# Editing an antibody against a Corchorus TF-B3 domain

The target is a TF-B3 domain-containing protein from Corchorus.

Target sequence: MALCSKIIEHDDTGRYLTINQIYTEPFPSAAASGKLRVEDNNGIVWILSYRVKSGGTRVFSGDWPRFVQNYKVKAGNTIVIGMNGTGSTDHKIEVM

Starting antibody Fv, with its heavy (HC) and light (LC) chains each numbered sequentially: VH: QVQLVQSGSELKKPGASVKVSCKASGYTFTEHDINWVRQAPGQGLEWMGWIDTGYGITTYAQGFTGRFVFSLDTSVSTAYLQISSLKAEDTAVYYCARPGDDDDDDDDFIDVMDVWGQGTTVTVSS VL: DIQMTQSPSTLSASVGDRVTITCRASQSIEIWVAWYQQKPGKAPKLLIYKASTLQSGVPSRFSGSGSGTEFTLTISSLQPDDFATYYCQQGYDSFYTFGQGTKLEIK

Computed backbone of the complex, before any changes:
């Protein structure tokens, strides 16, 4: 149940991630900004700060740089954020 | 007009609890996080964590994951810091603070503290 | 956690002097540094964010620069109102940290 995805660009490997392709609205919520708790495949929970820009782009920050460093995320990797059916949070994050 | 007004100074004995309030006005309370910052006497600033005012999601800095609890009452636009099992080392000024207003068209998400409460002095002594 | 180290810890200067305070991060934080001024008994006041962007209402004698791990706050011509303690803060990740502070005193 993917809610958004992105093929990572170089500019995404720093402080924040920008995503334009949203499969299901509202996402991350009806609010224009807030926090999003995502669980990875190792059960680690990351708290991403988000903002929905006026053009519909979602910008994620918060724990994002720590996630990038922990998994050595690089341009060309794919990030998927989706519904978490069995985990401790409503959402999950995967690197492919 | 954007303002954070904190509750008054507290004098407590070790082992007691304290609840510091931070009342917001002049803006939509649920649109900005509230950060808590500690400053012990003669010391620098120490970030304690933040609470998301929309959904109540919290992050606590290392060292503040036990006796320190952030909470909200959105009906009165107020954030709270509760400290339990008070120790002498908890003697400090406690500030609440929020980020500045960002432009919707700006890609810049700066986690800075633009608006500060006046501070609440908590003194813990026997 | 990202460590922020300021230098000097104390700086003595005269009105009219140009002063520079530095802040070093333990890893690259790109440009995500802010600077604060604090006077005794008062809350901190935001001066600069994004390394070099002046907050509204802050006098133009204040400026910031740097990227990566090294950052500076400069006051081009020191005024009496500028004697205070200054802090840098990283906002690169979700766990903010402050520098230890630099006290700017009258010489």
């Amino acid at each position: 149940m993917a809610l958004c995805s992105k093929i990572i660009e170089h500019d995404d490997t720093g402080r924040y991630l920008t995503i334009n392709q949203i499969y299901t609205e509202p996402f991350p919520s009806a609010a224009a900004s807030g926090k999003l708790r995502v669980e990875d495949n190792n059960g680690i929970v990351w708290i991403l700060s988000y903002r929905v820009k006026s053009g519909g782009t979602r910008v994620f920050s918060g724990d994002w740089p720590r996630f990038v460093q922990n998994y050595k995320v690089k341009a060309g990797n794919t990030i998927v954020i989706g519904m978490n059916g069995t985990g401790s949070t409503d959402h999950k994050i995967e690197v492919m | 007009q954007v303002q954070l007004v904190q509750s008054g100074s507290e004098l407590k004995k070790p082992g007691a609890s304290v609840k510091v309030s931070c009342k917001a006005s002049g803006y939509t309370f649920t649109e900005h996080d509230i950060n808590w910052v500690r400053q012990a006497p003669g010391q620098g600033l120490e970030w304690m964590g933040w609470i998301d005012t929309g959904y109540g999601i919290t992050t606590y800095a290392q060292g503040f994951t036990g006796r320190f609890v952030f909470s909200l009452d959105t009906s009165v636009s107020t954030a709270y810091l509760q400290i339990s099992s008070l120790k002498a080392e908890d003697t400090a000024v406690y500030y609440c603070a929020r980020p500045g207003d960002d432009d919707d068209d700006d890609d810049d998400f700066i986690d800075v503290m633009d608006v500060w409460g006046q501070g609440t002095t908590v003194t813990v002594s026997s | 956690d990202i460590q922020m180290t300021q230098s000097p810890s104390t700086l003595s200067a005269s009105v009219g002097d140009r002063v520079t305070i530095t802040c070093r991060a333990s890893q690259s934080i790109e440009i995500w540094v802010a600077w604060y001024q604090q006077k005794p008994g008062k809350a901190p006041k935001l001066l600069i964010y994004k390394a070099s962007t002046l907050q509204s209402g802050v006098p133009s004698r204040f400026s910031g620069s740097g990227s990566g791990t090294e950052f500076t706050l400069t006051i081009s011509s020191l005024q009496p109102d500028d004697f205070a303690t200054y802090y840098c803060q990283q906002g690169y990740d979700s766990f903010y940290t402050f520098g230890q502070g630099t006290k700017l005193e009258i010489k």

All structures and binding effects here are computed estimates that await experimental confirmation.

## LC CDR3 and the surrounding loops

The first step, LC G91->S / LC S94->T / LC F95->M, is predicted to reduce binding relative to the starting design, which remains the incumbent, or best so far. LC positions 91 and 95 keep their contacts with target R15 and R66. LC T94 still hydrogen-bonds to target D63 but loses serine's backbone bond to target G62. Its branched side chain may fit less well, though the edits cannot be separated.

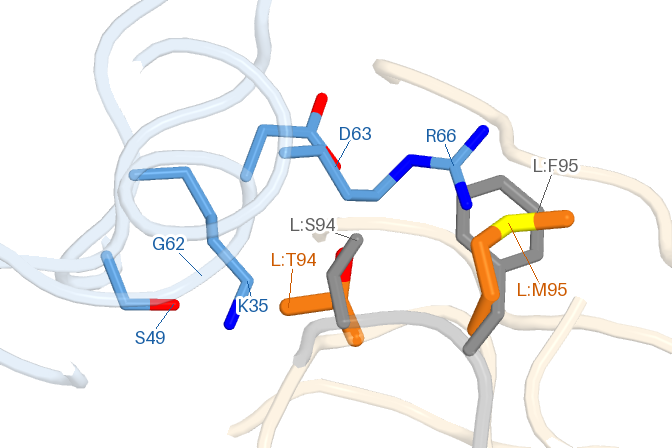
LC S94->T / LC F95->M near target G62, D63 and R66, with old side chains gray, new ones orange and target residues blue. Throughout, dashed lines are the polar contacts of just the one model drawn; only those that persist from model to model count as bonds in the text.

With HC T59->F / HC D111->R / LC F95->Q, modelled binding appears greatly diminished. No reliable binding orientation emerges. HC D111 had formed a salt bridge with target R15, so an arginine there plausibly turns attraction into repulsion. The other edits, beside target I47 and R66, could also contribute.

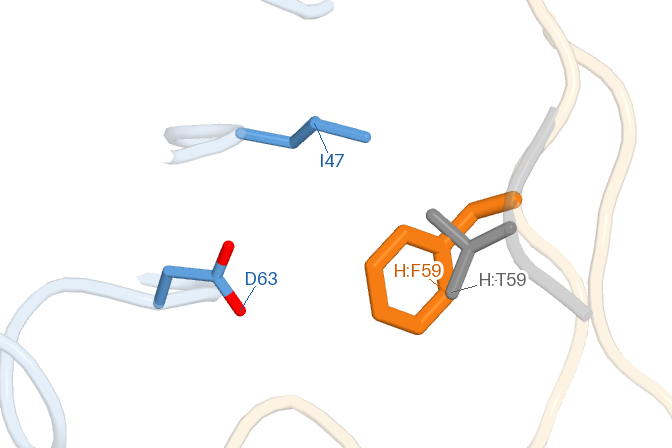
HC T59->F, overlaid on the incumbent's pose, near target I47 and D63.

The LC W32->F / LC S94->A variant loses much of the incumbent's predicted strength. Phenylalanine still rests against target R15 and Y16, but the hydrogen bonds from LC position 94 to target G62 and D63 vanish. The antibody shifts, and new HC CDR3 contacts apparently fail to compensate.

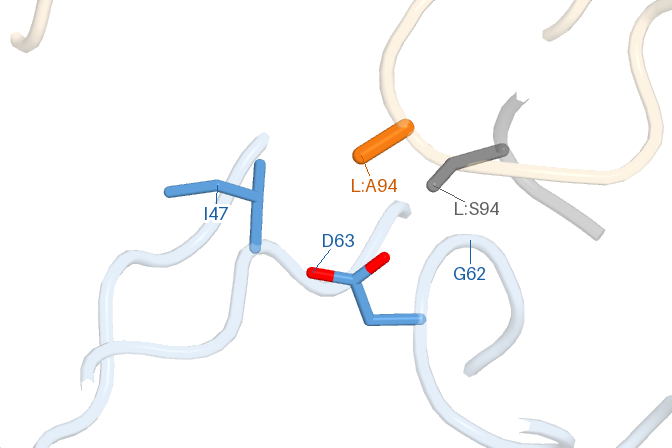
LC S94->A beside target I47, G62 and D63.

## The acidic HC CDR3 loop

For HC D107->G / HC M113->L / LC G91->S, the computed call is better, and all three edits carry forward. Where aspartate only grazed target Y16 and K53, HC G107 makes a backbone hydrogen bond to target R51. HC D108 gains bonds to target Y16 and R51, and HC F109 to target Y16, although some HC CDR2 contacts are lost. Glycine's flexibility may let the loop settle. HC L113 makes no lasting contact, and LC S91 keeps the backbone bond to target R15.

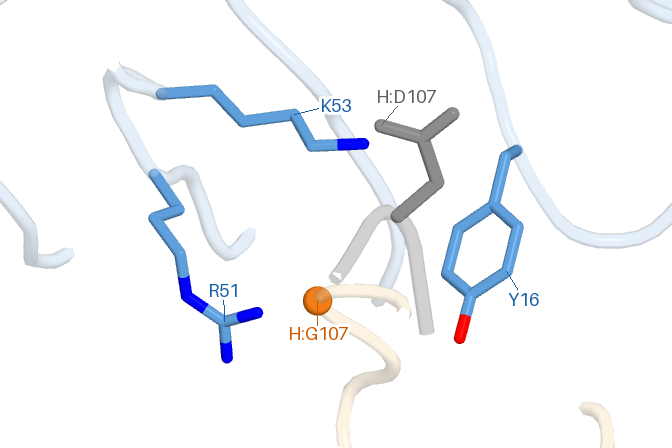
HC D107->G among target Y16, R51 and K53.

HC T59->N / HC D106->A improves predicted binding again and becomes the incumbent. The edited sites offer little explanation: HC position 59 gives up a faint contact with target I47, and HC position 106 still only brushes target K53. Elsewhere, HC D52 regains contact with target K35, and LC S94 gains a backbone bond to target G62.

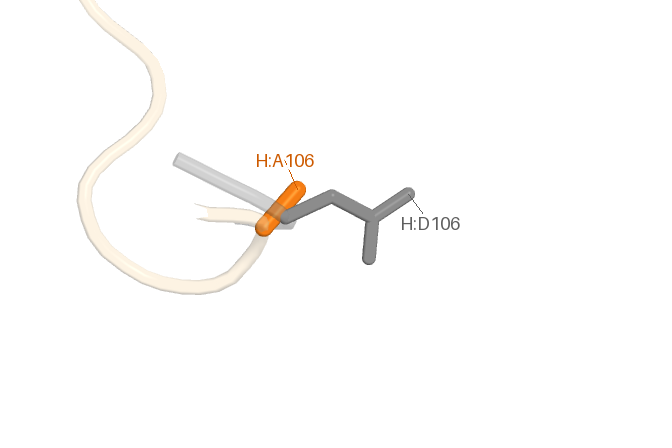
HC D106->A, with no target residue near enough to draw.

In the presence of HC D52->S / HC D104->Y / LC W32->N, computed binding appears diminished. HC S52 stays against target K35, but HC Y104 replaces a salt bridge to target R51 with simple packing. LC N32 hydrogen-bonds to target R15 while losing tryptophan's contact with target Y16. Losing either the charge or the broad aromatic surface could be costly.

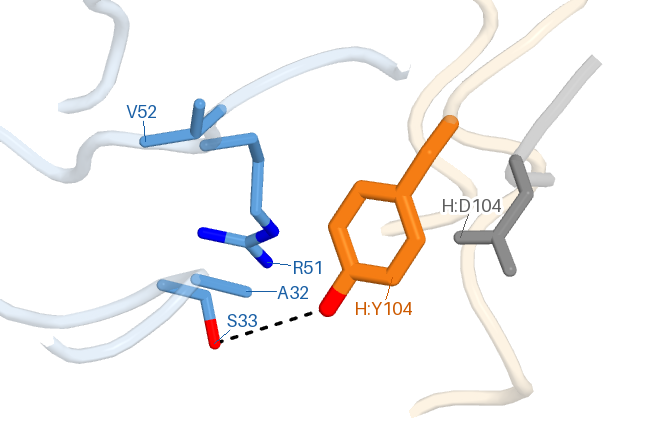
HC D104->Y near target A32, S33, R51 and V52.

## Around target R15 and R66

The HC D105->E / LC S91->A / LC F95->H variant roughly keeps the incumbent's predicted strength and is not adopted. Neither acid at HC position 105 engages the target steadily. LC A91 retains the bond to target R15, which uses the backbone and needs no hydroxyl, while histidine's ring takes over from phenylalanine against target R66.

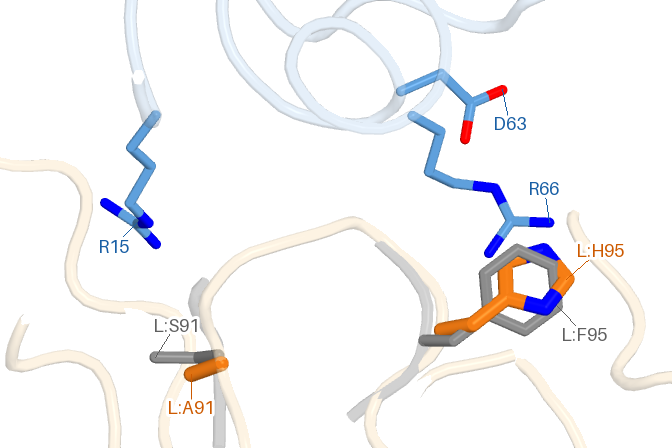
LC S91->A / LC F95->H with target R15, D63 and R66.

For LC Y92->L / LC D93->G / LC S94->E, the prediction is far worse, and the antibody cannot be placed with confidence. The original stretch lay against target G14, R15, P65 and R66 and hydrogen-bonded to target R15, G62 and D63. Removing its ring while putting a glutamate beside the acidic target D63 may undo that fit.

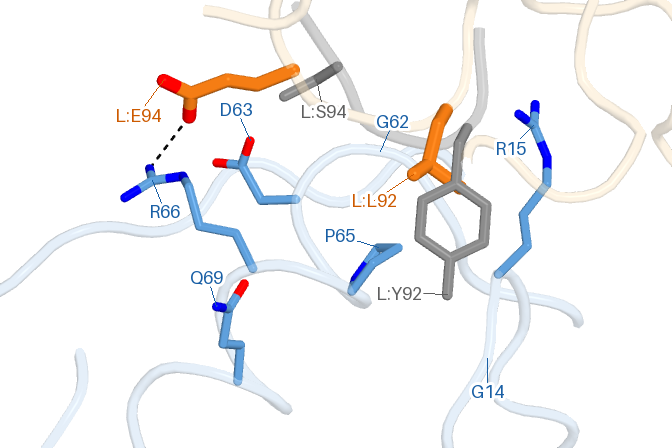
LC Y92->L / LC S94->E with target G14, R15, G62, D63, P65 and R66.

HC D108->E / LC S91->A / LC F95->H does essentially nothing to modelled binding, so the incumbent stays. Both LC edits again preserve their contacts. The longer HC E108 loses the hydrogen bond to target Y16, suggesting that this bond is dispensable.

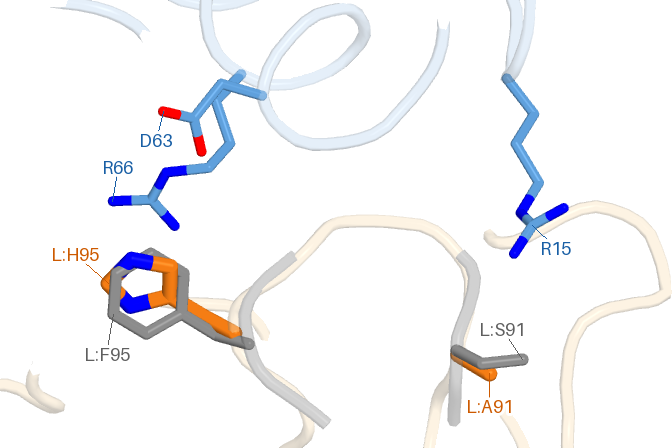
LC S91->A / LC F95->H beside target R15, D63 and R66.

With HC D103->R / LC E30->R / LC S91->Q, predicted binding drops sharply. The antibody adopts a different orientation: LC positions 30 and 91, both previously bonded to target R15, now meet target D90 and R37 respectively. Swapping two acids for arginines probably suits the positively charged original site poorly, and glutamine may crowd a position that has held only small residues.

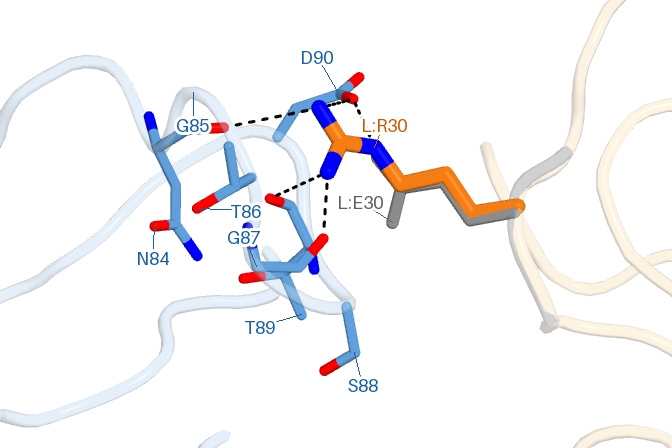
LC E30->R near target G87, T89 and D90, with the old binder overlaid on the new pose.

## Across the target's basic face

The HC D33->I / HC F109->G variant loses a great deal of computed strength, leaving no dependable model of the complex. HC D33 had paired with target K35, while HC F109 nestled among target Y16, S49, Y50, R51, V59 and S61. Isoleucine cannot supply the charge and glycine cannot fill the space, so either loss might be responsible.

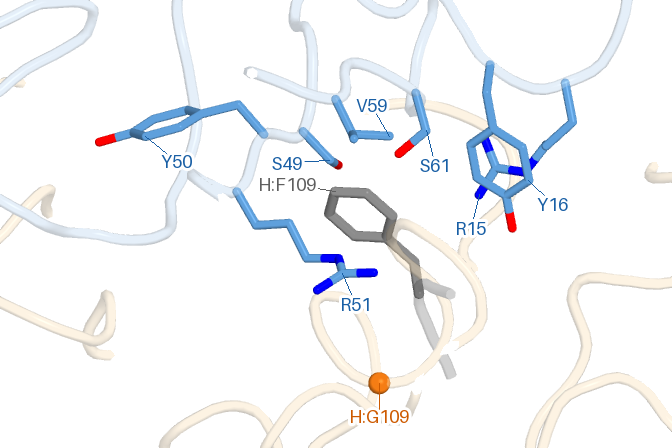
HC F109->G with target R15, Y16, S49, Y50, R51, V59 and S61.

For LC D93->S alone, the computed call is worse. Serine still touches target R66, but hydrogen bonds from LC Y92 to target R15 and from HC D108 to target Y16 disappear. Aspartate may help by complementing the nearby arginine's charge and steadying its own loop.

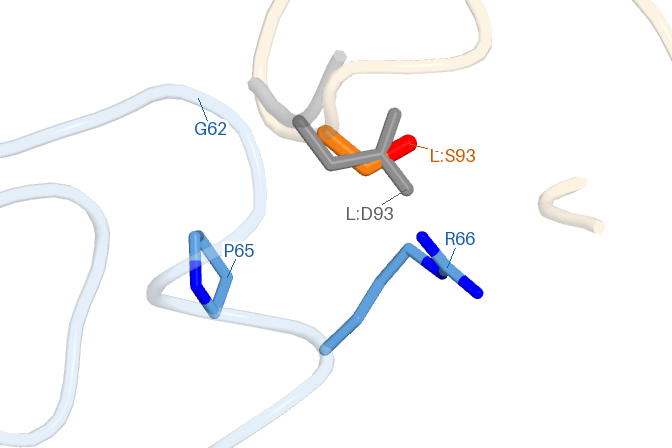
LC D93->S next to target G62, P65 and R66.

HC D102->E / LC Y92->H reduces predicted binding. Glutamate adds a salt bridge to the existing contact with target R51, but histidine loses tyrosine's contact with target G14 and its backbone bond to target R15. The smaller ring may cost more than the charge pair returns.

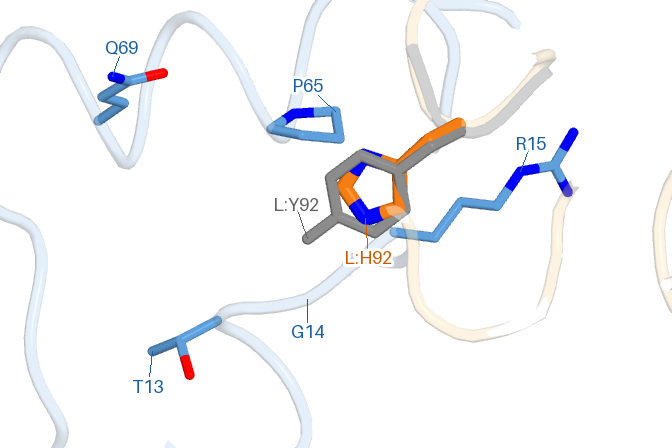
LC Y92->H near target T13, G14, R15, P65 and Q69.

## The HC loops along the target's strands

With HC E31->D / HC D104->P / HC G107->D, modelled binding appears largely unaffected, and the incumbent stands. HC position 31 still has no steady contact. Proline drops the salt bridge to target R51, while the restored HC D107 pairs with target K53 and makes a backbone bond to target R51. These changes may offset each other, so glycine is not the only workable choice here.

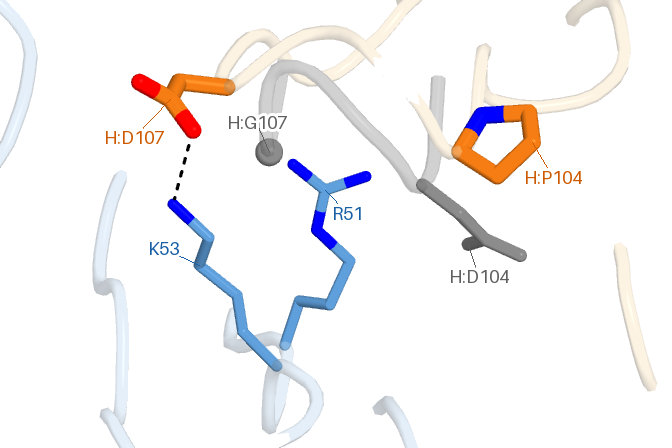
HC D104->P / HC G107->D beside target R51 and K53.

The HC Y55->Q variant gains predicted strength over the incumbent and replaces it. Tyrosine had no lasting contact in the incumbent, whereas glutamine lies against target K35 and hydrogen-bonds to its backbone. A flexible amide probably reaches a partner that the rigid ring misses.

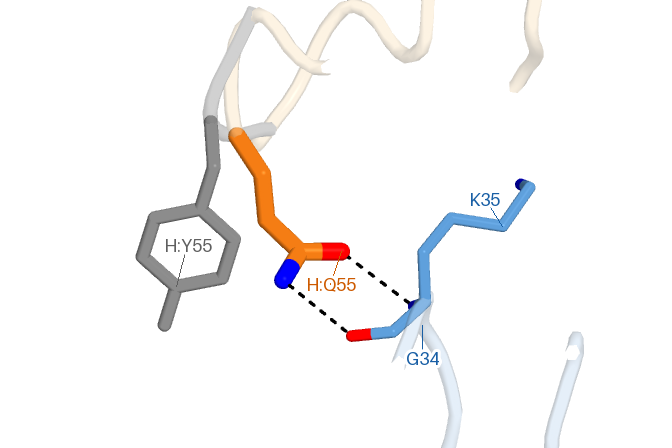
HC Y55->Q beside target G34 and K35.

## The whole interface

The best design carries HC Y55->Q / HC T59->N / HC D106->A / HC D107->G / HC M113->L / LC G91->S. It is predicted to bind far better than the start, with a confidently modelled interface.

Final sequence: VH: QVQLVQSGSELKKPGASVKVSCKASGYTFTEHDINWVRQAPGQGLEWMGWIDTGQGITNYAQGFTGRFVFSLDTSVSTAYLQISSLKAEDTAVYYCARPGDDDDDAGDFIDVLDVWGQGTTVTVSS VL: DIQMTQSPSTLSASVGDRVTITCRASQSIEIWVAWYQQKPGKAPKLLIYKASTLQSGVPSRFSGSGSGTEFTLTISSLQPDDFATYYCQQSYDSFYTFGQGTKLEIK

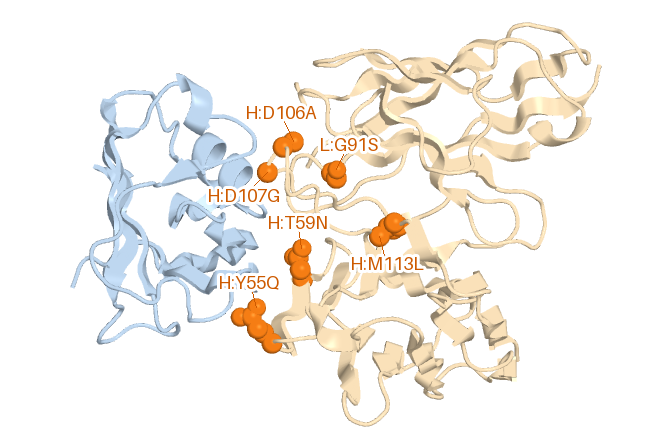
The final complex, with the target pale blue, the binder pale orange and side chains that differ from the start shown as orange spheres.

The predictions favor acids facing this target's basic residues: HC D33 and D52 at target K35, HC D102 and D104 at target R51, HC D111 at target R15, and LC D1 and D93 at target R66. They also favor aromatic rings at HC F109, LC W32 and LC Y92, around target R15 and Y16. Serine suits LC position 94, against target G62 and D63, and glutamine suits HC position 55. Only the preferences for HC Q55 and LC D93 rest on single edits; the others are inferred from contacts and grouped changes.

The models appear to tolerate alanine at LC position 91, histidine at LC position 95 and some variation in the middle of HC CDR3. They argue against turning interface acids into arginines, shrinking the three central aromatic side chains, or disturbing the hydrogen bonds of LC S94.